The site on this cupin type-2 domain-containing protein, from unclassified Candidatus Bathyarchaeota, poses a problem of mixed chemistry. Its strands and loops set lysines and acidic groups among nonpolar side chains and exposed backbone, and a helical binder has to accommodate them all on one face.

Target sequence: MKTNSVDKAPRMSPAKGVEIIILGSSEKVMLTHIIAQPGAVVPDHKHPHDQIGTCIQGEGLLTSGGKKFKTVPGASWYIPGGEIHDWINTSKGETILIETFAPPREDYLSKAK

Starting binder, a minibinder of 83 residues: NLEERMERAKREVAEIAPYAKGELGKDLMQNALQFLKQIEVLEYFKEEPGNFSDRDFEDAEEVLKMTLSRLEKALAEYKRANQ

Folding the sequences together gives this model.
Amino acid sequence: MKTNSVDKAPRMSPAKGVEIIILGSSEKVMLTHIIAQPGAVVPDHKHPHDQIGTCIQGEGLLTSGGKKFKTVPGASWYIPGGEIHDWINTSKGETILIETFAPPREDYLSKAK
Amino acid sequence: NLEERMERAKREVAEIAPYAKGELGKDLMQNALQFLKQIEVLEYFKEEPGNFSDRDFEDAEEVLKMTLSRLEKALAEYKRANQ
Repeated sequence: MKTNSVDKAPRMSPAKGVEIIILGSSEKVMLTHIIAQPGAVVPDHKHPHDQIGTCIQGEGLLTSGGKKFKTVPGASWYIPGGEIHDWINTSKGETILIETFAPPREDYLSKAK
Repeated sequence: NLEERMERAKREVAEIAPYAKGELGKDLMQNALQFLKQIEVLEYFKEEPGNFSDRDFEDAEEVLKMTLSRLEKALAEYKRANQ
């Protein structure tokens, strides 16, 4: 058993105002806690990893595969590997997402401190 | 006066973007992206009014103003450093 917490886990920033905290990673799955400042943008990108996420605070707008979805607390989304997507925090405050990836994001692991 | 500030910011970004470099240039372009994307959000909300509340519009306008202010500061900082 391995444990971590938001205040201790390694983290990295993929874009201005976005912090990705790696709460756990195995050979098969990764769990992240993402904190975004108002107006922060994760611009159009894709990766081979499947992604499943939810929102626990705030809200944003997800664009994926040409469809838009309002990421509010309690909502969930699945983005298959290879699908182009972006996301923006549309809240006046911090938005917090929980995002999972399968397999783990090796690029996040290599950058996290 | 908001529209005037927005048009000025857009013009200044367009003038600087081809030459933007270094950490200040990266910061400037990241702030510009946030501002321009927030404009797109407001435009999308207008096209889909049944899907967004009055609160959603108010919040989006406030976030637009936040991103504009950050961009104006980044523009000023870039220009001062590259006088």

All structures here are computed, and every stated effect on binding comes from a calculated score rather than an experiment. Each candidate is compared with the parent, the best design so far. Mutations are always in the binder, which meets the target mainly through helices 2 and 3.

## Candidate 1: position 70

Changing R to N at position 70 leaves predicted binding about the same. In helix 3, R70 hydrogen-bonds to the backbone of target P38, while the shorter N70 finds no lasting partner. The salt bridge from binder D27 to target K16 also disappears, so neither link seems essential. The parent stays.

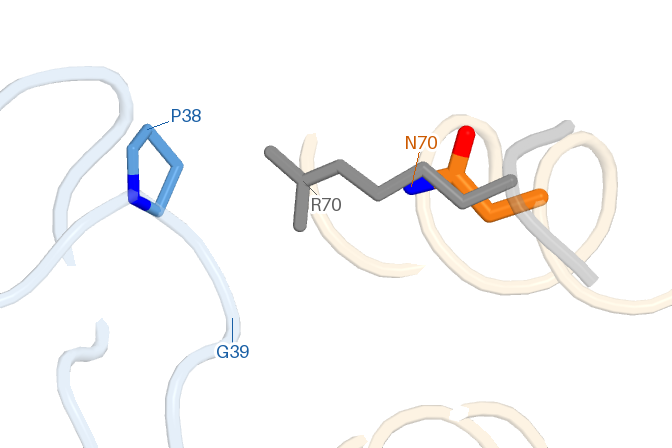
R to N at position 70 near target P38 and G39, with the old side chain gray, the new one orange and the target's residues blue. Each close-up shows one of several predicted models, with close polar atoms joined by dashes; the discussion ignores those that don't recur across predictions.

## Candidate 2: position 44

With Y to R at position 44, the candidate is a poorer predicted binder. The Y44 ring in helix 2 lies against target L61 and K68. Arginine gives up L61 and brings a positive charge beside K68, and binder K37 loses its salt bridge to target D86. Repulsion is a plausible cause, and the mutation is dropped.

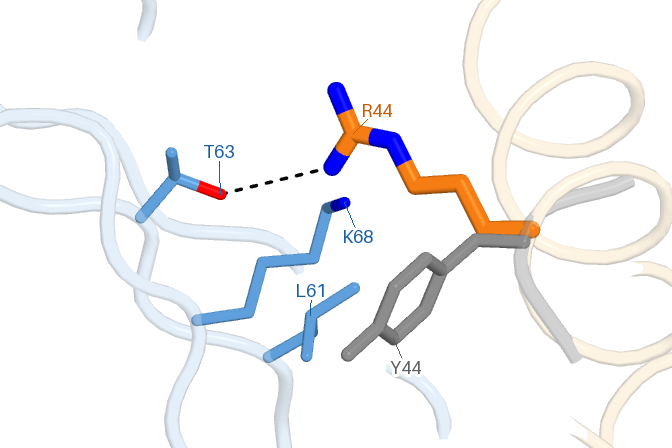
Y to R at position 44, with target L61, T63 and K68.

## Candidate 3: positions 34 and 59

Q to S at position 34 and D to S at position 59 are together disfavored by the calculation. Q34 in helix 2 hydrogen-bonds to the backbone of target K16 and rests on target G39 and A40; serine keeps only a new bond to the G39 backbone. In helix 3, position 59 trades a salt bridge with target K92 for a bond to the target T90 backbone. Either shortening could be responsible, and neither is kept.

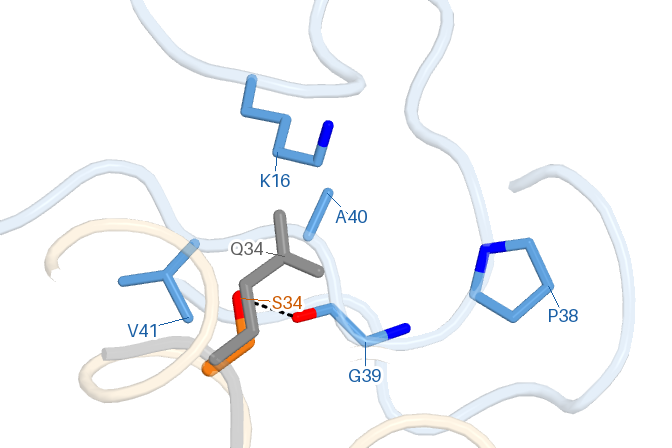
Q to S at position 34, with target K16, G39 and A40.

## Candidate 4: positions 33 and 52

The pairing of L to D at position 33 with F to S at position 52 is inferior by the score. L33 in helix 2 leans on target P43, and the loop residue F52 on target K70. Both small polar replacements only graze the target. Lost nonpolar contact may explain the result, though the two effects cannot be separated. The parent remains.

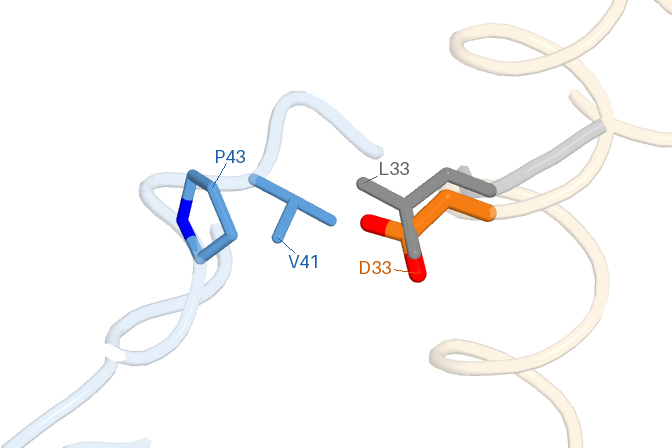
L to D at position 33, with target V41 and P43.

## Candidate 5: positions 34 and 49

Q to N at position 34, with P to G at position 49, gives a far poorer predicted binder. The shorter amide bonds to the backbone of target V41 instead of target K16. Position 49 has no steady target contact either way, but glycine could loosen its loop. New packing elsewhere, on target I88 and G39, does not compensate, and the pair is discarded.

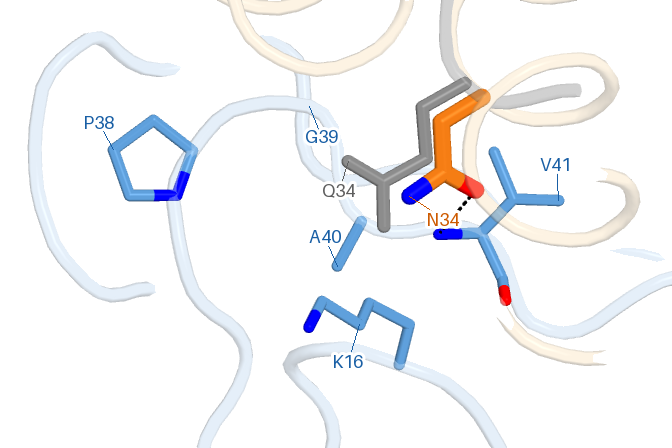
Q to N at position 34, with target K16, G39 and V41.

## Candidate 6: positions 41 and 59

The calculation is indifferent to V to L at position 41 combined with D to F at position 59. Leucine in helix 2 covers target I88 and T90, as valine does. F59 gives up the salt bridge to target K92 but packs against it and target E59, which gains a salt bridge from binder R55. Gains and losses may cancel, and the parent stands.

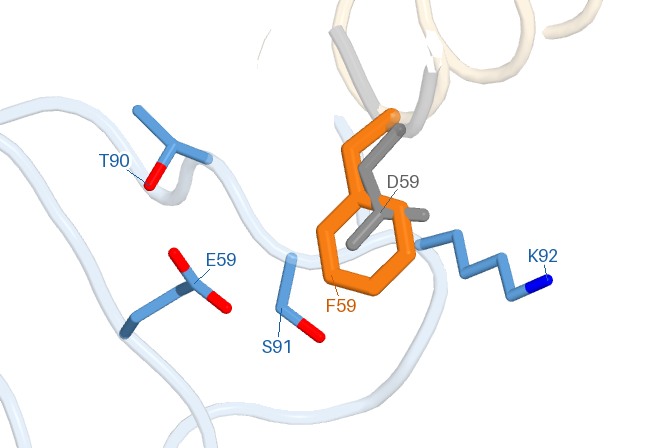
D to F at position 59, with target E59 and K92.

## Candidate 7: position 38

Q to E at position 38 is disfavored by the calculation. This helix 2 glutamine only brushes target G39, I88 and N89, and glutamate brushes the last two. Such faint contacts explain little, although a charge at the interface's edge may be costly to shield from water. Q38 stays.

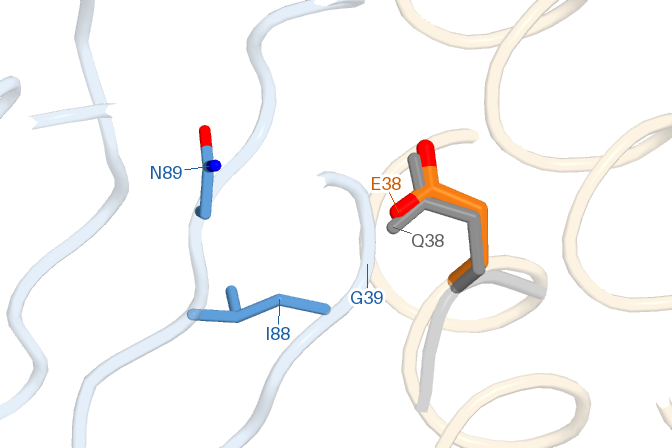
Q to E at position 38, with target G39, I88 and N89.

## Candidate 8: positions 27 and 38

D to Q at position 27 plus Q to W at position 38 is far inferior by the score. No reliable bound arrangement emerges, so new contacts cannot be read. D27 in helix 2 pairs with target K16, but candidate 1 loses that bridge harmlessly, which casts suspicion on the bulky tryptophan. Both mutations are dropped.

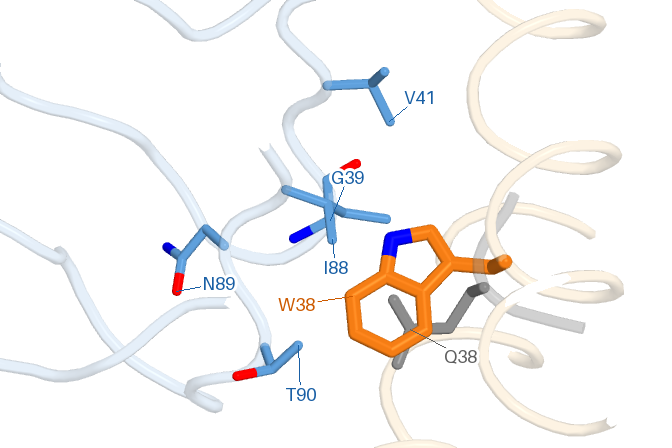
Q to W at position 38, with target G39, I88 and N89.

## Candidate 9: position 62

After E to Q at position 62, the score is essentially level. Both side chains lie against target K92 from helix 3, with no salt bridge, so the charge appears to contribute little. The parent is retained.

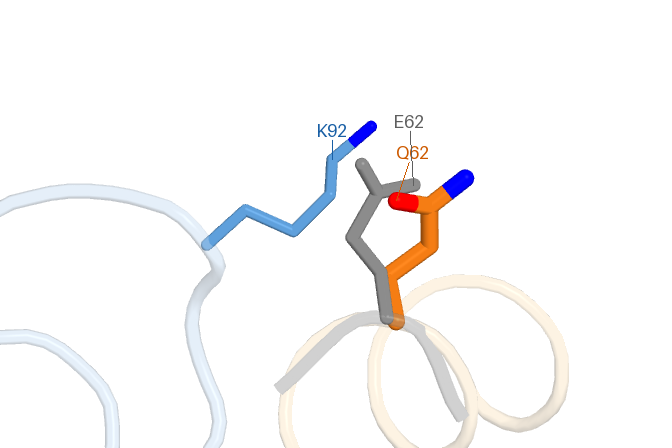
E to Q at position 62, with target K92.

## Candidate 10: positions 31 and 59

N to S at position 31 and D to E at position 59 yield a better predicted binder. S31 in helix 2 largely withdraws from target K16, while binder Q30 gains a hydrogen bond to that lysine's backbone. Binder E59, one carbon longer than aspartate, packs on target S91 and K92 and bonds to the K92 backbone. The added backbone bonds may account for the gain, though neither mutation is tested alone. This becomes the parent.

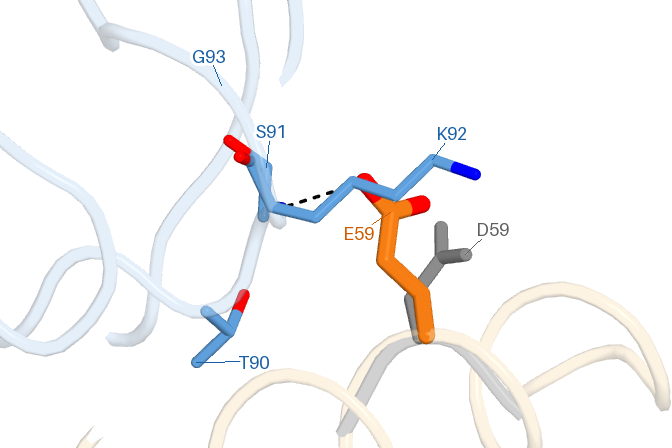
D to E at position 59, with target S91 and K92.

## Candidate 11: positions 30 and 45

The calculation favors Q to E at position 30 together with F to Y at position 45, both in helix 2. E30 preserves the packing and backbone bond at target K16, and its charge may suit that lysine, though no salt bridge appears. Y45 just reaches target K70 and T90, where phenylalanine has no steady contact. Binder E59 gains a bond to target S91, while binder F52 leaves target K70. The credit cannot be divided, and both mutations carry forward.

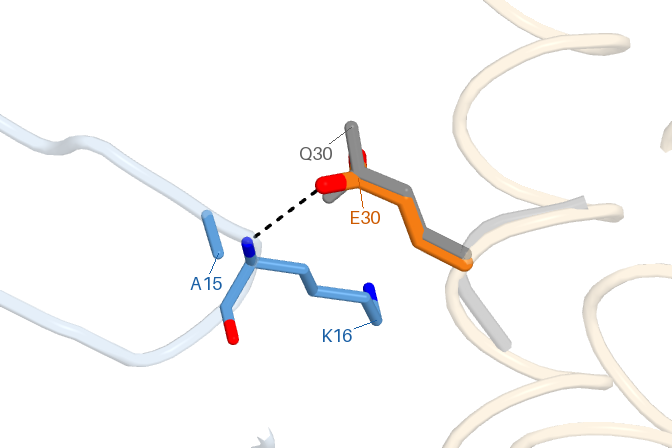
Q to E at position 30, with target A15 and K16.

## Candidate 12: positions 38 and 45

A far poorer predicted binder results from Q to K at position 38 with Y to T at position 45. Both original residues touch the target only lightly, yet the complex can no longer be modelled with confidence. A long charged chain may fit badly at 38, or losing the ring at 45 may unsettle the binder. The parent is unchanged.

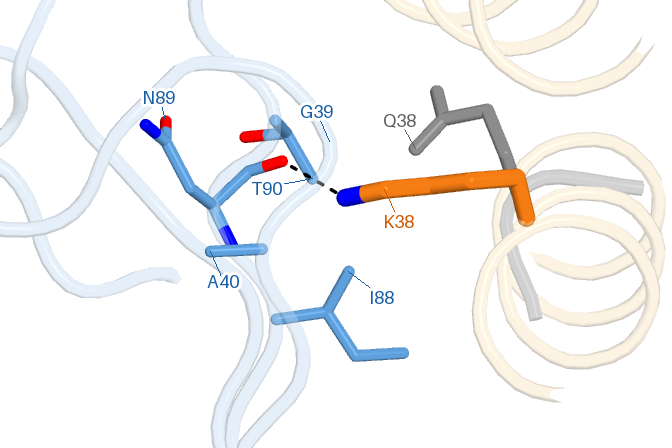
Q to K at position 38, with target I88, N89 and T90.

## Candidate 13: positions 33 and 44

L to M at position 33 and Y to A at position 44 make no appreciable difference to the score. Methionine extends leucine's contact with target V41 to target P43. Alanine keeps target K68 but releases target L61, which binder V41, Y45 and F52 now cover. Neighbors can apparently stand in for the ring, suggesting that arginine's trouble in candidate 2 is its charge. Neither mutation is adopted.

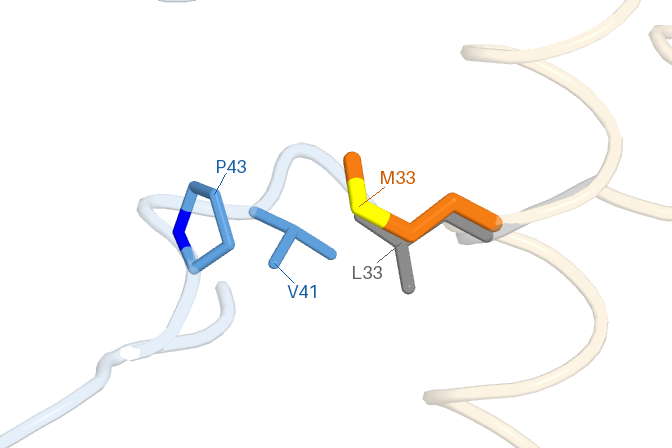
L to M at position 33, with target V41 and P43.

## Candidate 14: position 38

Q to T at position 38 is superior by the score. Threonine merely skims target I88, so direct contact does not explain the gain. Elsewhere, binder F52 and E62 regain packing on target K70 and K92, while binder E59 leaves target S91. A compact, neutral residue may let the helices seat better, consistent with the poorer results for candidates bearing E, W or K here. T38 enters the parent.

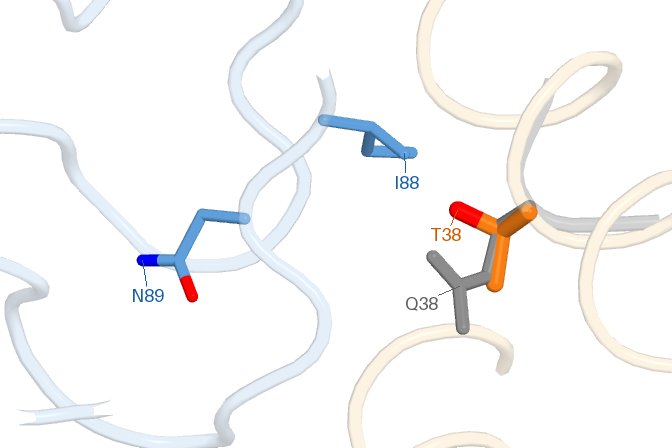
Q to T at position 38, with target I88 and N89.

## Candidate 15: position 33

With L to A at position 33, predicted binding holds roughly steady. Alanine scarcely reaches target V41, on which leucine packs, and binder K37 now approaches target I88 and K68. A large side chain seems unnecessary at 33, but the parent keeps leucine.

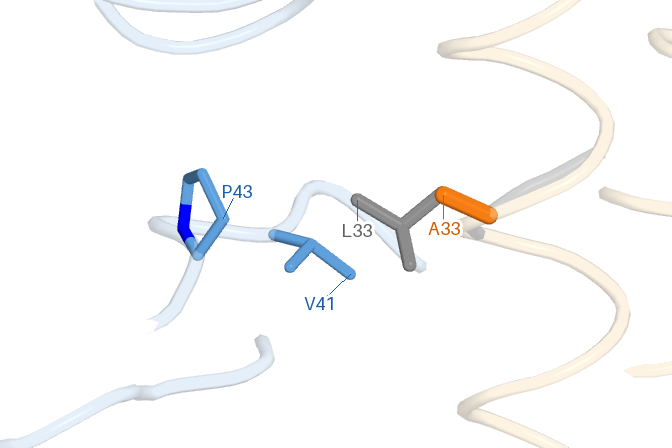
L to A at position 33, with target V41 and P43.

## Candidate 16: positions 62 and 63

E to S at position 62 with V to Y at position 63 is strongly disfavored by the calculation, and no dependable complex is obtained. In the parent, E62 touches target K92, and V63 nestles among target P38, S91 and K92. Tyrosine may overfill that space, although serine could share the blame. Both are rejected.

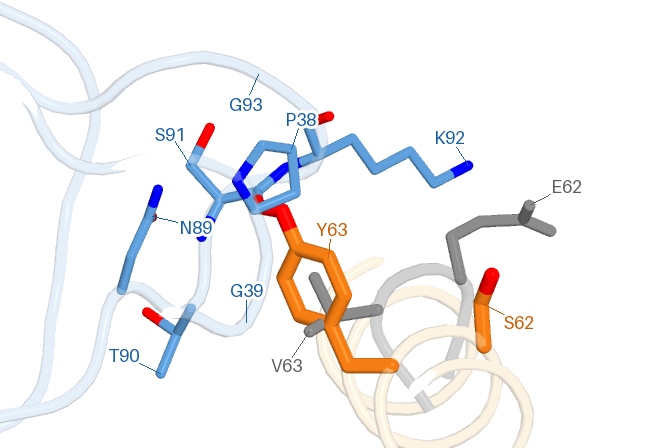
V to Y at position 63 and E to S at position 62, with target P38, S91 and K92.

## Candidate 17: positions 27 and 33

D to P at position 27 alongside L to M at position 33 makes a poorer predicted binder. Proline loses the salt bridge to target K16, and binder R70 also leaves that lysine. M33 touches target V41 and P43, as in the neutral candidate 13. Proline is thus the likelier cause, perhaps by disturbing helix 2. The parent stays.

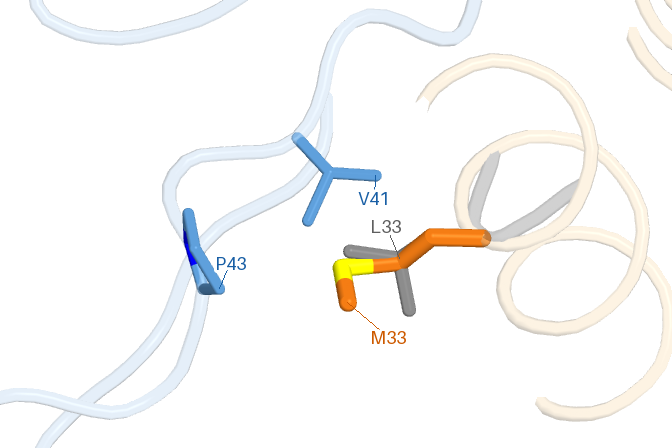
L to M at position 33, with target V41 and P43.

## Candidate 18: positions 19 and 55

Y to K at position 19 and R to E at position 55 tie approximately with the parent. Loop position 19 has no steady target contact in either form. Reversing the charge at 55, in helix 3, removes a salt bridge to target E59, possibly offset by new contacts with target S91 and G39. Neither mutation is kept.

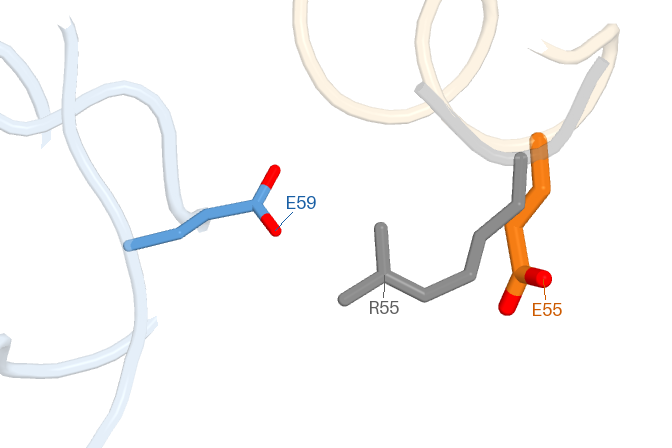
R to E at position 55, with target E59.

## What the target asks of a binder

The best design is candidate 14, a far better predicted binder than the start, with a confidently modelled interface. It carries E30, S31, T38, Y45 and E59.

Final sequence: NLEERMERAKREVAEIAPYAKGELGKDLMESALQFLKTIEVLEYYKEEPGNFSDRDFEEAEEVLKMTLSRLEKALAEYKRANQ

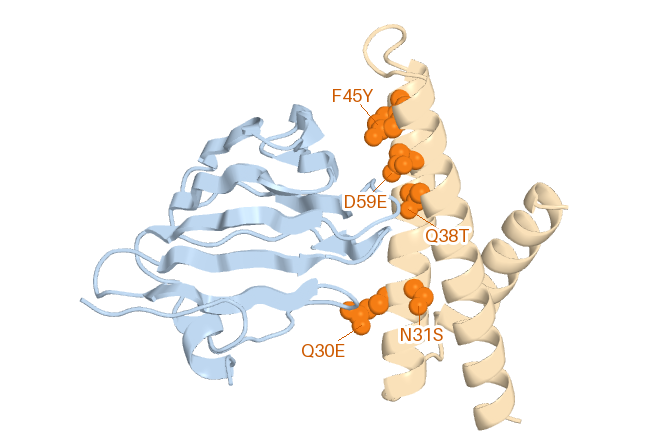
The final complex, with the target pale blue, the binder pale orange and side chains that differ from the start as orange spheres.

The predictions favor polar side chains that reach the target's backbone: binder E30 and Q34 at target K16, and binder E59 at target K92, with which it also forms a salt bridge in the final model. Binder K37 and D56 pair with target D86 and K70. Nonpolar cover comes from V or L at binder position 41, over target I88 and T90, and from binder V63 and M66 against the target's P38 and K92. Position 38 does best small and neutral, whereas positions 33, 55 and 70 appear tolerant.

The calculation argues against a positive charge at 44, beside target K68, and a negative one at 38. With less certainty, since these mutations come in pairs, it also argues against long or bulky residues at 38, a large ring at 63, shortening Q34, proline at 27, and small polar residues at 33 and 52 together.